# Side-chain changes in a minibinder against a STAS domain-containing protein

The starting design was a helical, 90-residue minibinder set against a STAS domain-containing protein from an Acidobacteriota bacterium. All structures and binding effects described here were computed, not measured.

Target: MGKSRRIMQKVRTPVLIQRLPARFNAGQVRAIMQELQPFLKADRPRVVFDLSQVEEMDAASVDMLLQCMSDASKRDGDVKLVSPSVRAMVILELTQLDRLFEIFESPEEASASFGGPFTASQTEDLLLGLPSASLGHLEAEQA

Starting binder: MFEELKRYLKEPLKELEEQLEEVEELTGDEEVEEEMEELEELYIEETSAILRWFRRGGGALFARFFSRRGRRRRFSYLARFFEKRRRRRQ

The predicted pose of the binder on its target:
């Protein structure tokens, strides 16, 4: 009976929300990719990158975004972006990455776009792990 | 397929350059030429990663590039460029 609060779902990873650093460049990419590996290797990975603090991007950071998308897509997952800063948005538009990635204004909107019809349609009380240190291990709790 | 990708990657830069040239003609703003050079450098640097990714097998995702090709972005980066520069001048 104590488990009645959980939604019966297929076993898959929750939505991971990863905030990218202000200096999102070659110096940071390796560590971020290492942290993401367990999530990208899961079945149907669901990854959200928060770009709101990003003030610097280079070719290494663009390459990282593309590699994450490739890795997730191999397992029928996806990578979405949220809240790009002015500088990040210019880069995304010039490179047309805004056509490859879905871009949202908030982490809540991005997470809702992943959900199946029964979860995403109830986005008002999202149980997202928005903290920058979150591993995205959310258990849906129905109201 | 690779040549089509290279053409698609140039579309936003060409559109932006045309808009900046119109602004320069209407306003006489000489800083527009520096902005175009800066954008060309940014374009080369950032798109090199996309071309390398394509050669590594990114072509499996290439259809996603095309499926959203006609979708216009809600935000205009030209307006953001000029607003940012105006704030610095003010």
């Amino acid at each position: 009976m104590g488990k009645s609060r959980r939604i019966m779902q297929k076993v898959r990873t929750p939505v991971l929300i990863q905030r990218l650093p202000a200096r999102f460049n070659a110096g940071q990419v390796r560590a971020i990719m290492q942290e993401l590996q367990p999530f990208l290797k899961a079945d149907r990975p669901r990854v959200v990158f928060d770009l709101s603090q990003v003030e610097e991007m280079d070719a290494a950071s663009v390459d990282m975004l593309l590699q994450c998308m490739s890795d997730a897509s191999k397992r029928d997952g996806d990578v979405k972006l949220v809240s790009p800063s002015v500088r990040a948005m210019v880069i995304l538009e010039l490179t047309q990455l805004d056509r490859l990635f879905e871009i949202f204004e908030s982490p809540e909107e991005a997470s809702a776009s992943f959900g199946g019809p029964f979860t995403a349609s109830q986005t008002e009380d999202l149980l997202l792990g928005l903290p920058s240190a979150s591993l995205g291990h959310l258990e849906a709790e129905q109201a | 397929m690779f040549e089509e990708l290279k053409r698609y990657l140039k579309e936003p830069l060409k559109e932006l350059e045309e808009q900046l040239e119109e602004v320069e003609e209407l306003t006489g703003d000489e800083e527009v030429e520096e902005e175009m050079e800066e954008l060309e450098e940014l374009y080369i640097e950032e798109t090199s990663a996309i071309l390398r990714w394509f050669r590594r097998g990114g072509g499996a995702l290439f259809a996603r590039f095309f499926s959203r090709r006609g979708r216009r972005r809600r935000f205009s980066y030209l307006a953001r460029f000029f607003e940012k520069r105006r704030r610095r001048r003010q």

The binder's second helix lay across a largely nonpolar target surface that included Val62, Leu66, Ile91, Leu94 and Thr95. Its first helix approached the target's Gln96, and its third covered Met69 and Leu100. Binder arginines formed salt bridges around the edge. Each mutant was built on, and compared with, the best design so far, called the reference.

## Ile50Val

The binder's Ile50, in helix 2, rested against the target's Leu66, Thr95 and Leu97. In silico, the mutant's affinity improved greatly, and it became the reference. Valine kept Leu66 and Thr95 but lost Leu97, while the binder's Leu9 reached the target's Thr95 and Gln96. Removing one carbon may have let the helices settle closer.

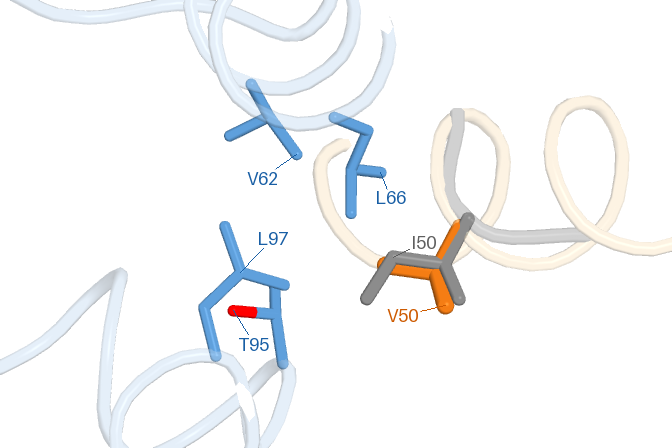
Ile50Val near target Val62, Leu66, Thr95 and Leu97, with the old side chain gray, the new one orange and target residues blue. In every panel, a dashed line is a polar contact in that particular model; some don't hold up in repeat predictions, and the text doesn't count them.

## Leu61Gly

In binder helix 3, Leu61 touched the target's Met69 and Ser73. As modeled, glycine severely impaired binding and was dropped. No reliable bound arrangement emerged. Glycine offers no side chain to cover methionine and tends to destabilize helices, and either effect could have contributed.

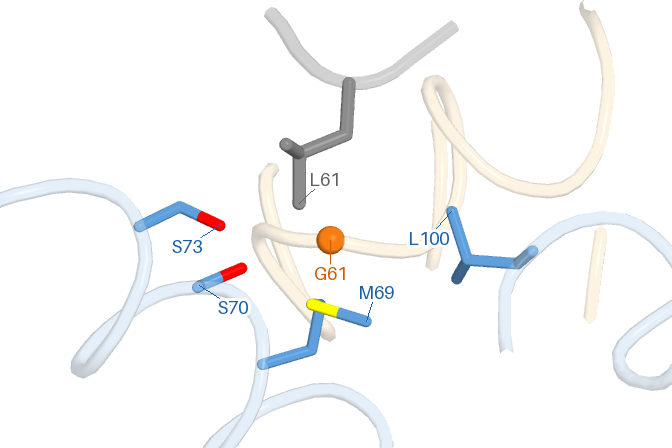
Leu61Gly laid onto the earlier pose, near target Met69, Ser70, Ser73 and Leu100.

## Ala49Met/Arg64Tyr/Phe65Ile/Phe75His

The binder's Ala49 faced the target's Ala59, Val62 and Asp63. Binder Arg64 paired with target Asp78 and lay against Met69 and Leu100, binder Phe65 covered target Gln96 and Leu100, and binder Phe75 grazed target Glu93.

With these mutations, predicted binding became far weaker, and the reference stood. The complex had no dependable pose. Losing the salt bridge was one plausible cause, but no single change could be blamed.

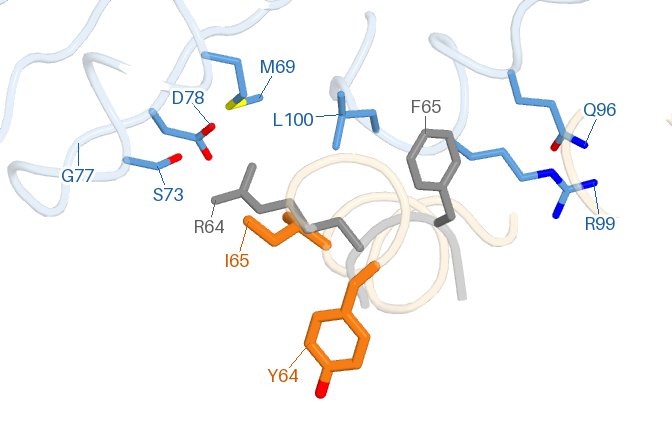
Arg64Tyr and Phe65Ile laid onto the earlier pose, near target Met69, Asp78, Gln96 and Leu100.

## Ala49Lys

Here the binder's Ala49, which nestled against the target's Ala59, Val62 and Asp63, changed alone. The computed outcome was strongly negative for binding, and the mutant was discarded. Its placement was uncertain. Although lysine could in principle pair with Asp63, the space was probably too tight for a long, charged side chain.

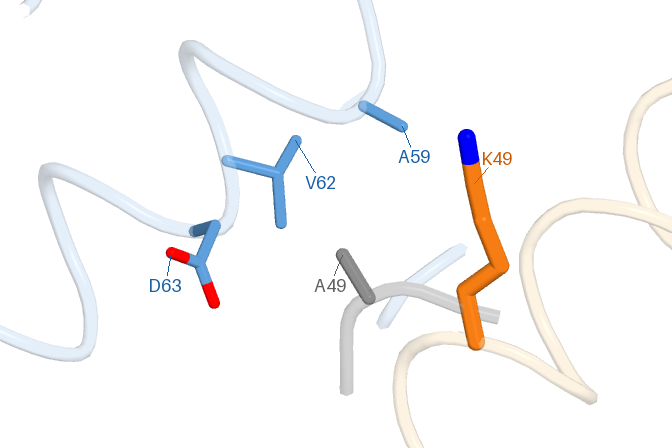
Ala49Lys laid onto the earlier pose, near target Ala59, Val62 and Asp63.

## Gly57Gln

Gly57, in the binder loop after helix 2, had no steady contact with the target. In silico, affinity fell far below that of the reference, which was retained. No convincing complex formed, and the contacts did not explain why.

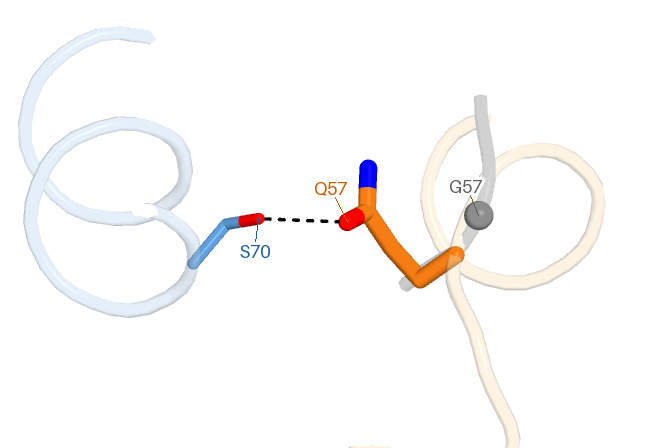
Gly57Gln near target Ser70.

## Arg64Lys

The binder's Arg64 bridged to the target's Asp78 while lying on Met69 and Leu100. Lysine appeared to impair modeled binding and was not kept. It still touched Leu100, but hydrogen-bonded to target Ser73 and lost the salt bridge. The binder's Trp53 also lost its hydrogen bonds to target Leu66 and Ser70. Positive charge alone seemed insufficient without arginine's reach and broad guanidinium group.

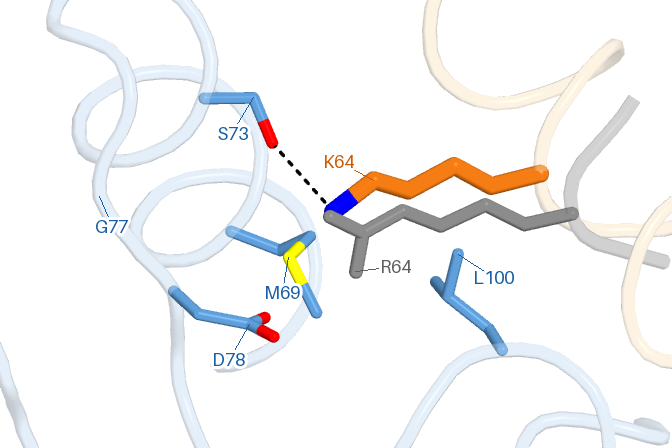
Arg64Lys near target Met69, Ser73, Asp78 and Leu100.

## Arg74Tyr

Arg74, in a binder loop, only brushed the target's Glu93. Once tyrosine was introduced, the design was predicted to bind far more weakly and was set aside. It had no trustworthy pose. So light a contact explained little, although positive charge may have helped near the target's acidic Glu93 and Asp98.

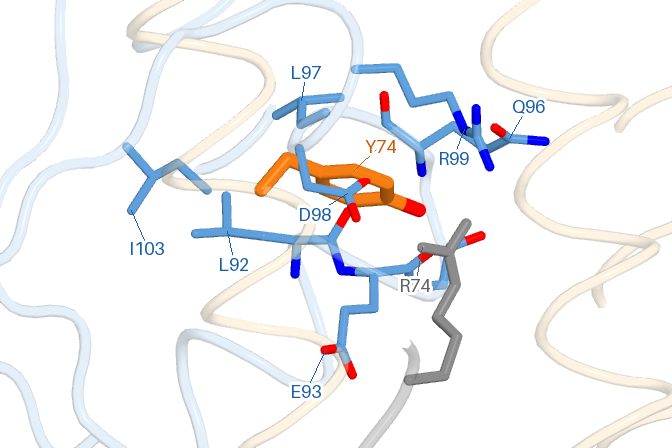
Arg74Tyr laid onto the earlier pose, near target Glu93, Gln96, Asp98 and Arg99.

## Leu42Tyr/Glu46Lys/Arg56Lys

Along binder helix 2, Leu42 touched the target's Leu94. Binder Glu46 met target Asp58 and Ile91 and hydrogen-bonded to the Ala59 backbone, while binder Arg56 made polar bonds to target Asp63 and Gln67.

The computed effect on binding was sharply negative, leaving the reference unchanged. No clear docking emerged. Added bulk, charge reversal and a disturbed salt bridge were all possible causes.

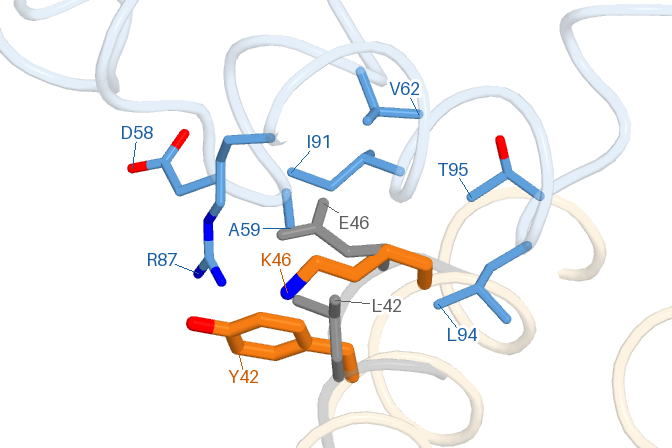
Glu46Lys and Leu42Tyr laid onto the earlier pose, near target Asp58, Ala59, Ile91 and Leu94.

## Tyr43His/Leu61Ser/Arg64Lys/Arg72Ile

The binder's Tyr43 grazed the target's Leu94, and its Arg72 had no lasting partner. Its Leu61 and Arg64 shared target Met69, with the arginine also bridging to Asp78.

In silico, affinity declined steeply, and the set was rejected. The pose was unresolved. Arg64Lys had already been unfavorable alone, and serine, like glycine before it, probably left Met69 poorly covered.

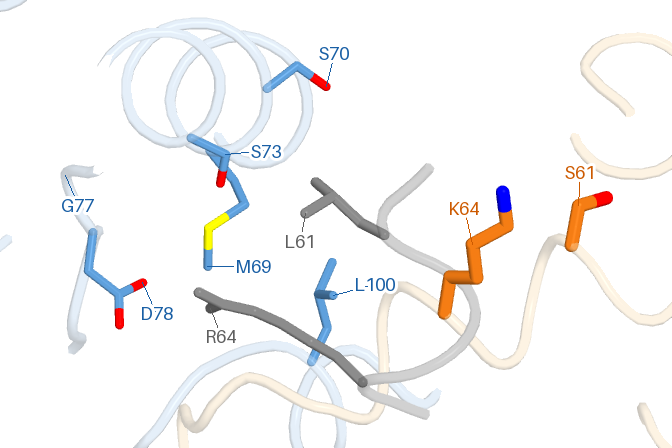
Arg64Lys and Leu61Ser laid onto the earlier pose, near target Met69, Ser73, Asp78 and Leu100.

## Leu9Val

Leu9, in binder helix 1, leaned on the target's Thr95 and Gln96. In the model, valine badly impaired binding and was not adopted. No reliable pose remained. Being shorter and less suited to helices, valine may have weakened this contact or the binder's own fold.

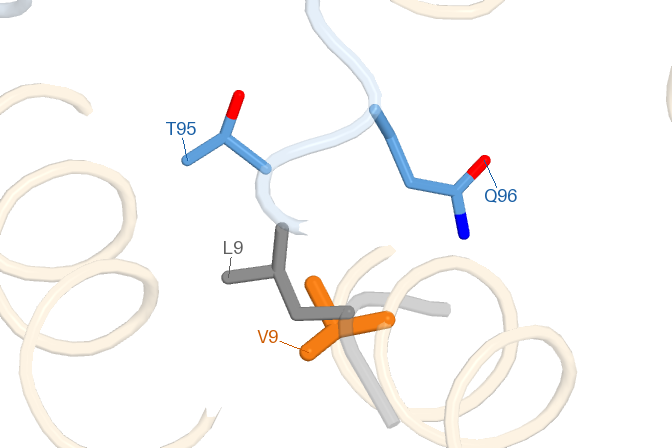
Leu9Val laid onto the earlier pose, near target Thr95 and Gln96.

## Glu45Asp/Arg73Lys/Arg74Glu

The binder's Glu45 skimmed the target's Ala59, and its Arg73 and Arg74 skimmed Glu93. With all three replaced, expected binding became much weaker, and the reference stayed. The mutant could not be placed with confidence. A glutamate near target Glu93 might be repelled, but that change was not isolated.

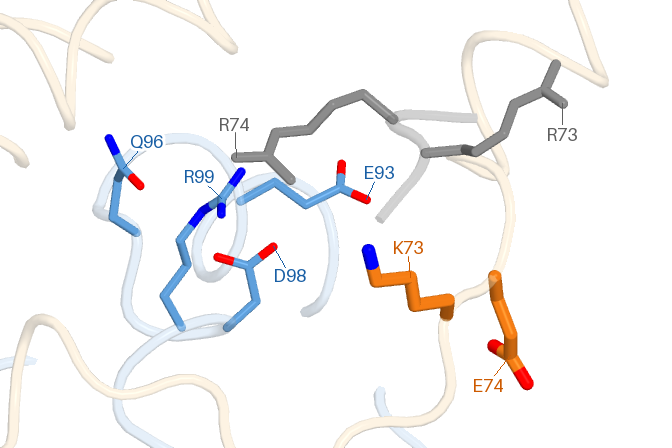
Arg73Lys and Arg74Glu laid onto the earlier pose, near target Glu93, Gln96, Asp98 and Arg99.

## Glu46Ala

The binder's Glu46 sat against the target's Asp58 and Ile91 and accepted a hydrogen bond from the Ala59 backbone. The computed outcome was positive for binding, and this mutant became the reference.

Alanine only lightly touched target Ala59, Val62 and Thr95. Elsewhere, binder Leu16 reached target Leu94, binder Leu39 reached target Val90, and binder Leu42 shifted from target Leu94 to Asp58. Removing a carboxylate from a partly nonpolar site beside an aspartate probably outweighed the lost hydrogen bond.

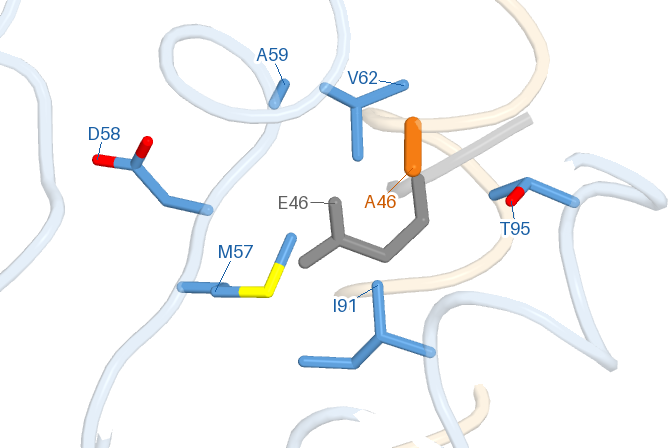
Glu46Ala near target Asp58, Ala59, Val62, Ile91 and Thr95.

## Tyr8Asp/Leu42Lys/Ala46Tyr

The binder's Tyr8 touched the target's Gln96 and bonded to it through the backbone. Binder Leu42 met target Asp58 and Ile91, and binder Ala46 made only light contacts around target Val62. As modeled, the combination greatly impaired binding and was dropped.

Binder Asp8 paired with target Arg99, but binder Lys42 held no steady contact. Binder Tyr46 hydrogen-bonded to the target's Met57 backbone and pressed on Asp58, Ala59, Val62, Ile91 and Thr95. These added contacts did not rescue the design, perhaps because the ring crowded the site or lysine removed useful packing.

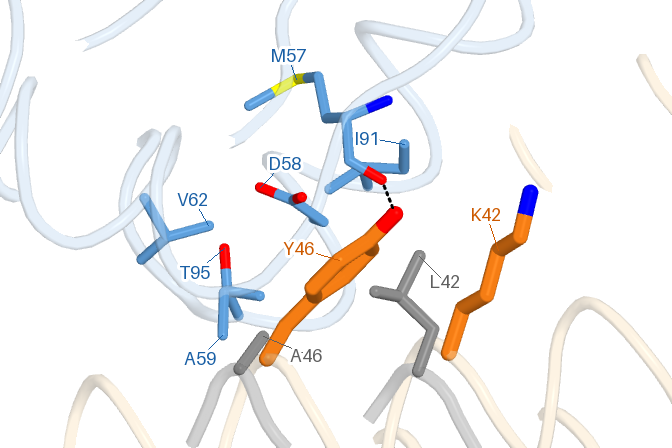
Ala46Tyr and Leu42Lys near target Met57, Asp58, Val62, Ile91 and Thr95.

## Leu42Ile/Trp53Phe/Gly57Gln

The binder's Leu42 touched the target's Asp58 and Ile91, and its Gly57 had no steady partner. Its Trp53 covered target Leu66 and Leu100 and hydrogen-bonded to Ser70 and the Leu66 backbone. Together, the mutations gave tighter predicted binding and were carried forward.

Binder Ile42 kept target Asp58, and binder Gln57 grazed target Ser70. Phenylalanine gave up the hydrogen bonds but fitted against target Leu66, Met69, Ser70 and Leu100, plausibly suiting this mostly nonpolar patch. Credit could not be divided. Gly57Gln had been strongly unfavorable alone, so its effect apparently depended on the surrounding sequence.

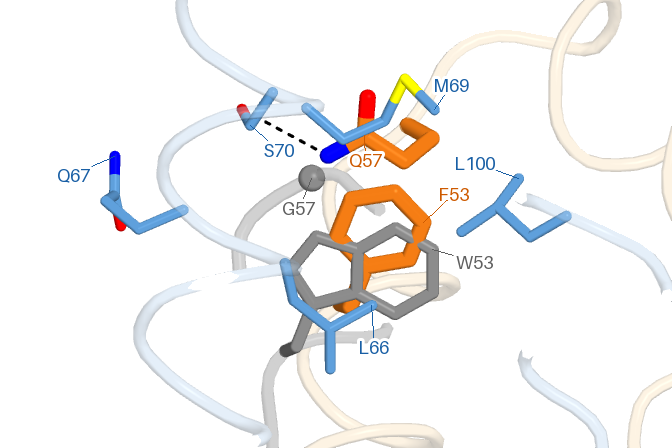
Trp53Phe and Gly57Gln near target Leu66, Met69, Ser70 and Leu100.

## Arg68Gly

Arg68, in a binder loop, lay along the target's Arg99, bonded to it through the backbone, and hydrogen-bonded to the Leu100 backbone. The computed outcome was negative for binding, so arginine stayed. Glycine scarcely touched Arg99, and the binder's Phe75 lost its hold on target Val90 and Glu93. The arginine probably anchored the wider loop.

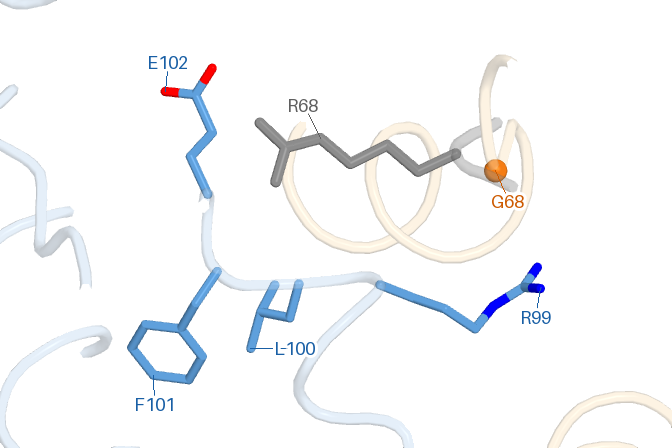
Arg68Gly near target Arg99, Leu100, Phe101 and Glu102.

## Gln19Val/Leu39Tyr/Leu61Met/Gly70Pro

The binder's Gln19 had no steady target contact, and its Leu39 touched target Val90. Binder Leu61 covered target Met69 and Leu100, and binder Gly70 brushed target Asp98 and Arg99. In silico, affinity improved, making this the reference.

Binder Tyr39 spread over target Arg87, Val90 and Ile91, binder Met61 retained target Met69, and binder Pro70 rested on target Arg99. Binder Val19 still had no partner. Broader aromatic coverage and a stiffer loop could each have helped, though neither was tested alone.

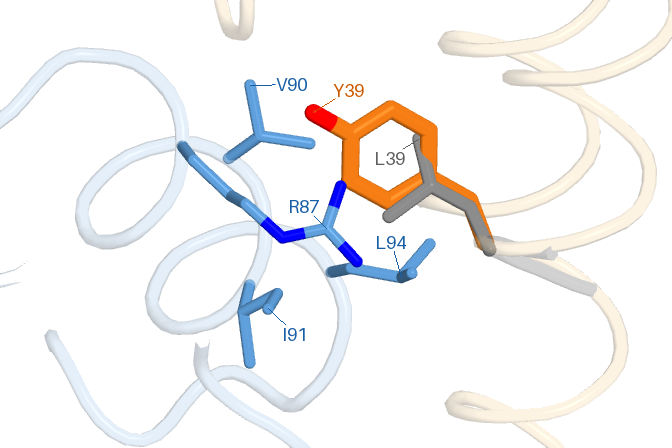
Leu39Tyr near target Arg87, Val90, Ile91 and Leu94.

## Tyr8Asp

The binder's Tyr8 now rested on the target's Arg99 and kept its backbone bond to Gln96. Aspartate appeared to leave modeled binding essentially unaffected, and the reference was kept. The backbone bond survived, and a salt bridge to Arg99 replaced the ring contact, apparently an even trade. This suggested that positions 42 and 46 had driven the earlier Tyr8Asp/Leu42Lys/Ala46Tyr loss, although the background differed.

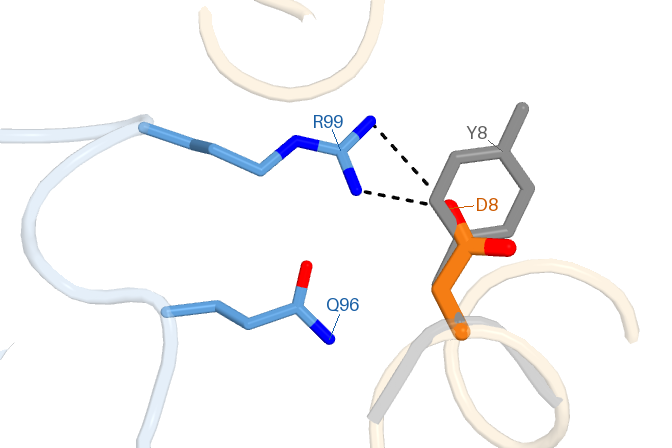
Tyr8Asp near target Gln96 and Arg99, with the old binder laid onto the new pose.

## Ala49Ile/Pro70Gly/Arg80Leu

The binder's Ala49 touched the target's Asp63, and its Pro70 touched Arg99. Arg80, in binder helix 4, had no steady contact. Once these were replaced, predicted binding weakened, and the mutant was not kept.

Binder Ile49 met target Ala59 and Asp63, and binder Leu80 reached target Val86, Arg87 and Val90. However, binder Gly70 only grazed the target, and binder Leu16 lost target Val90 and Leu94. Crowding at position 49 or a looser loop may have outweighed the gains.

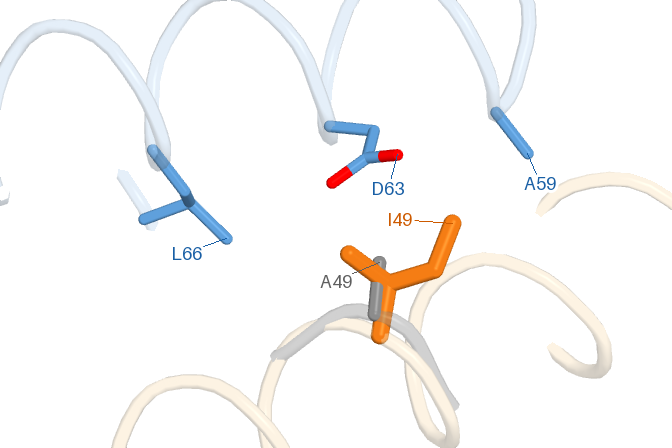
Ala49Ile near target Ala59, Asp63 and Leu66.

## The final design and what the target favors

The best design carried Gln19Val/Leu39Tyr/Leu42Ile/Glu46Ala/Ile50Val/Trp53Phe/Gly57Gln/Leu61Met/Gly70Pro. It was predicted to bind far better than the start, with a confidently modeled interface.

Final binder: MFEELKRYLKEPLKELEEVLEEVEELTGDEEVEEEMEEYEEIYIEATSAVLRFFRRQGGAMFARFFSRRPRRRRFSYLARFFEKRRRRRQ

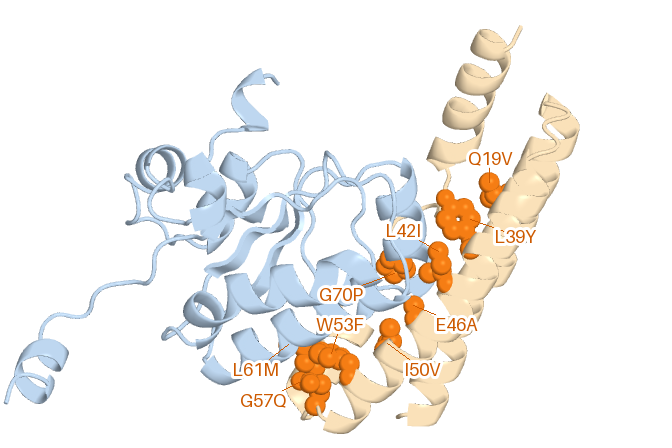
The whole final complex, with the target pale blue, the binder pale orange and side chains that differ from the start as orange spheres.

The predictions favored compact side chains where binder helix 2 crossed the target's Ala59, Val62, Asp63 and Leu66: alanine at 46 and 49, and valine at 50. Larger nonpolar groups suited the flanks. Binder Phe53, Met61 and Phe65 covered the target's Met69 and Leu100 region, while Leu16, Tyr39, Phe75 and Tyr77 gathered around target Val90. Support for Tyr39, Ile42, Phe53, Met61 and Pro70 came only from combined mutations.

At the rim, the models favored binder Arg64 against target Asp78 and binder Arg68 beside target Arg99 and Leu100. They also favored keeping Leu9 and Arg74, while position 8 accepted tyrosine or aspartate. They argued against bulk or charge at binder positions 46 and 49, tiny residues at 61, and lysine in place of Arg64.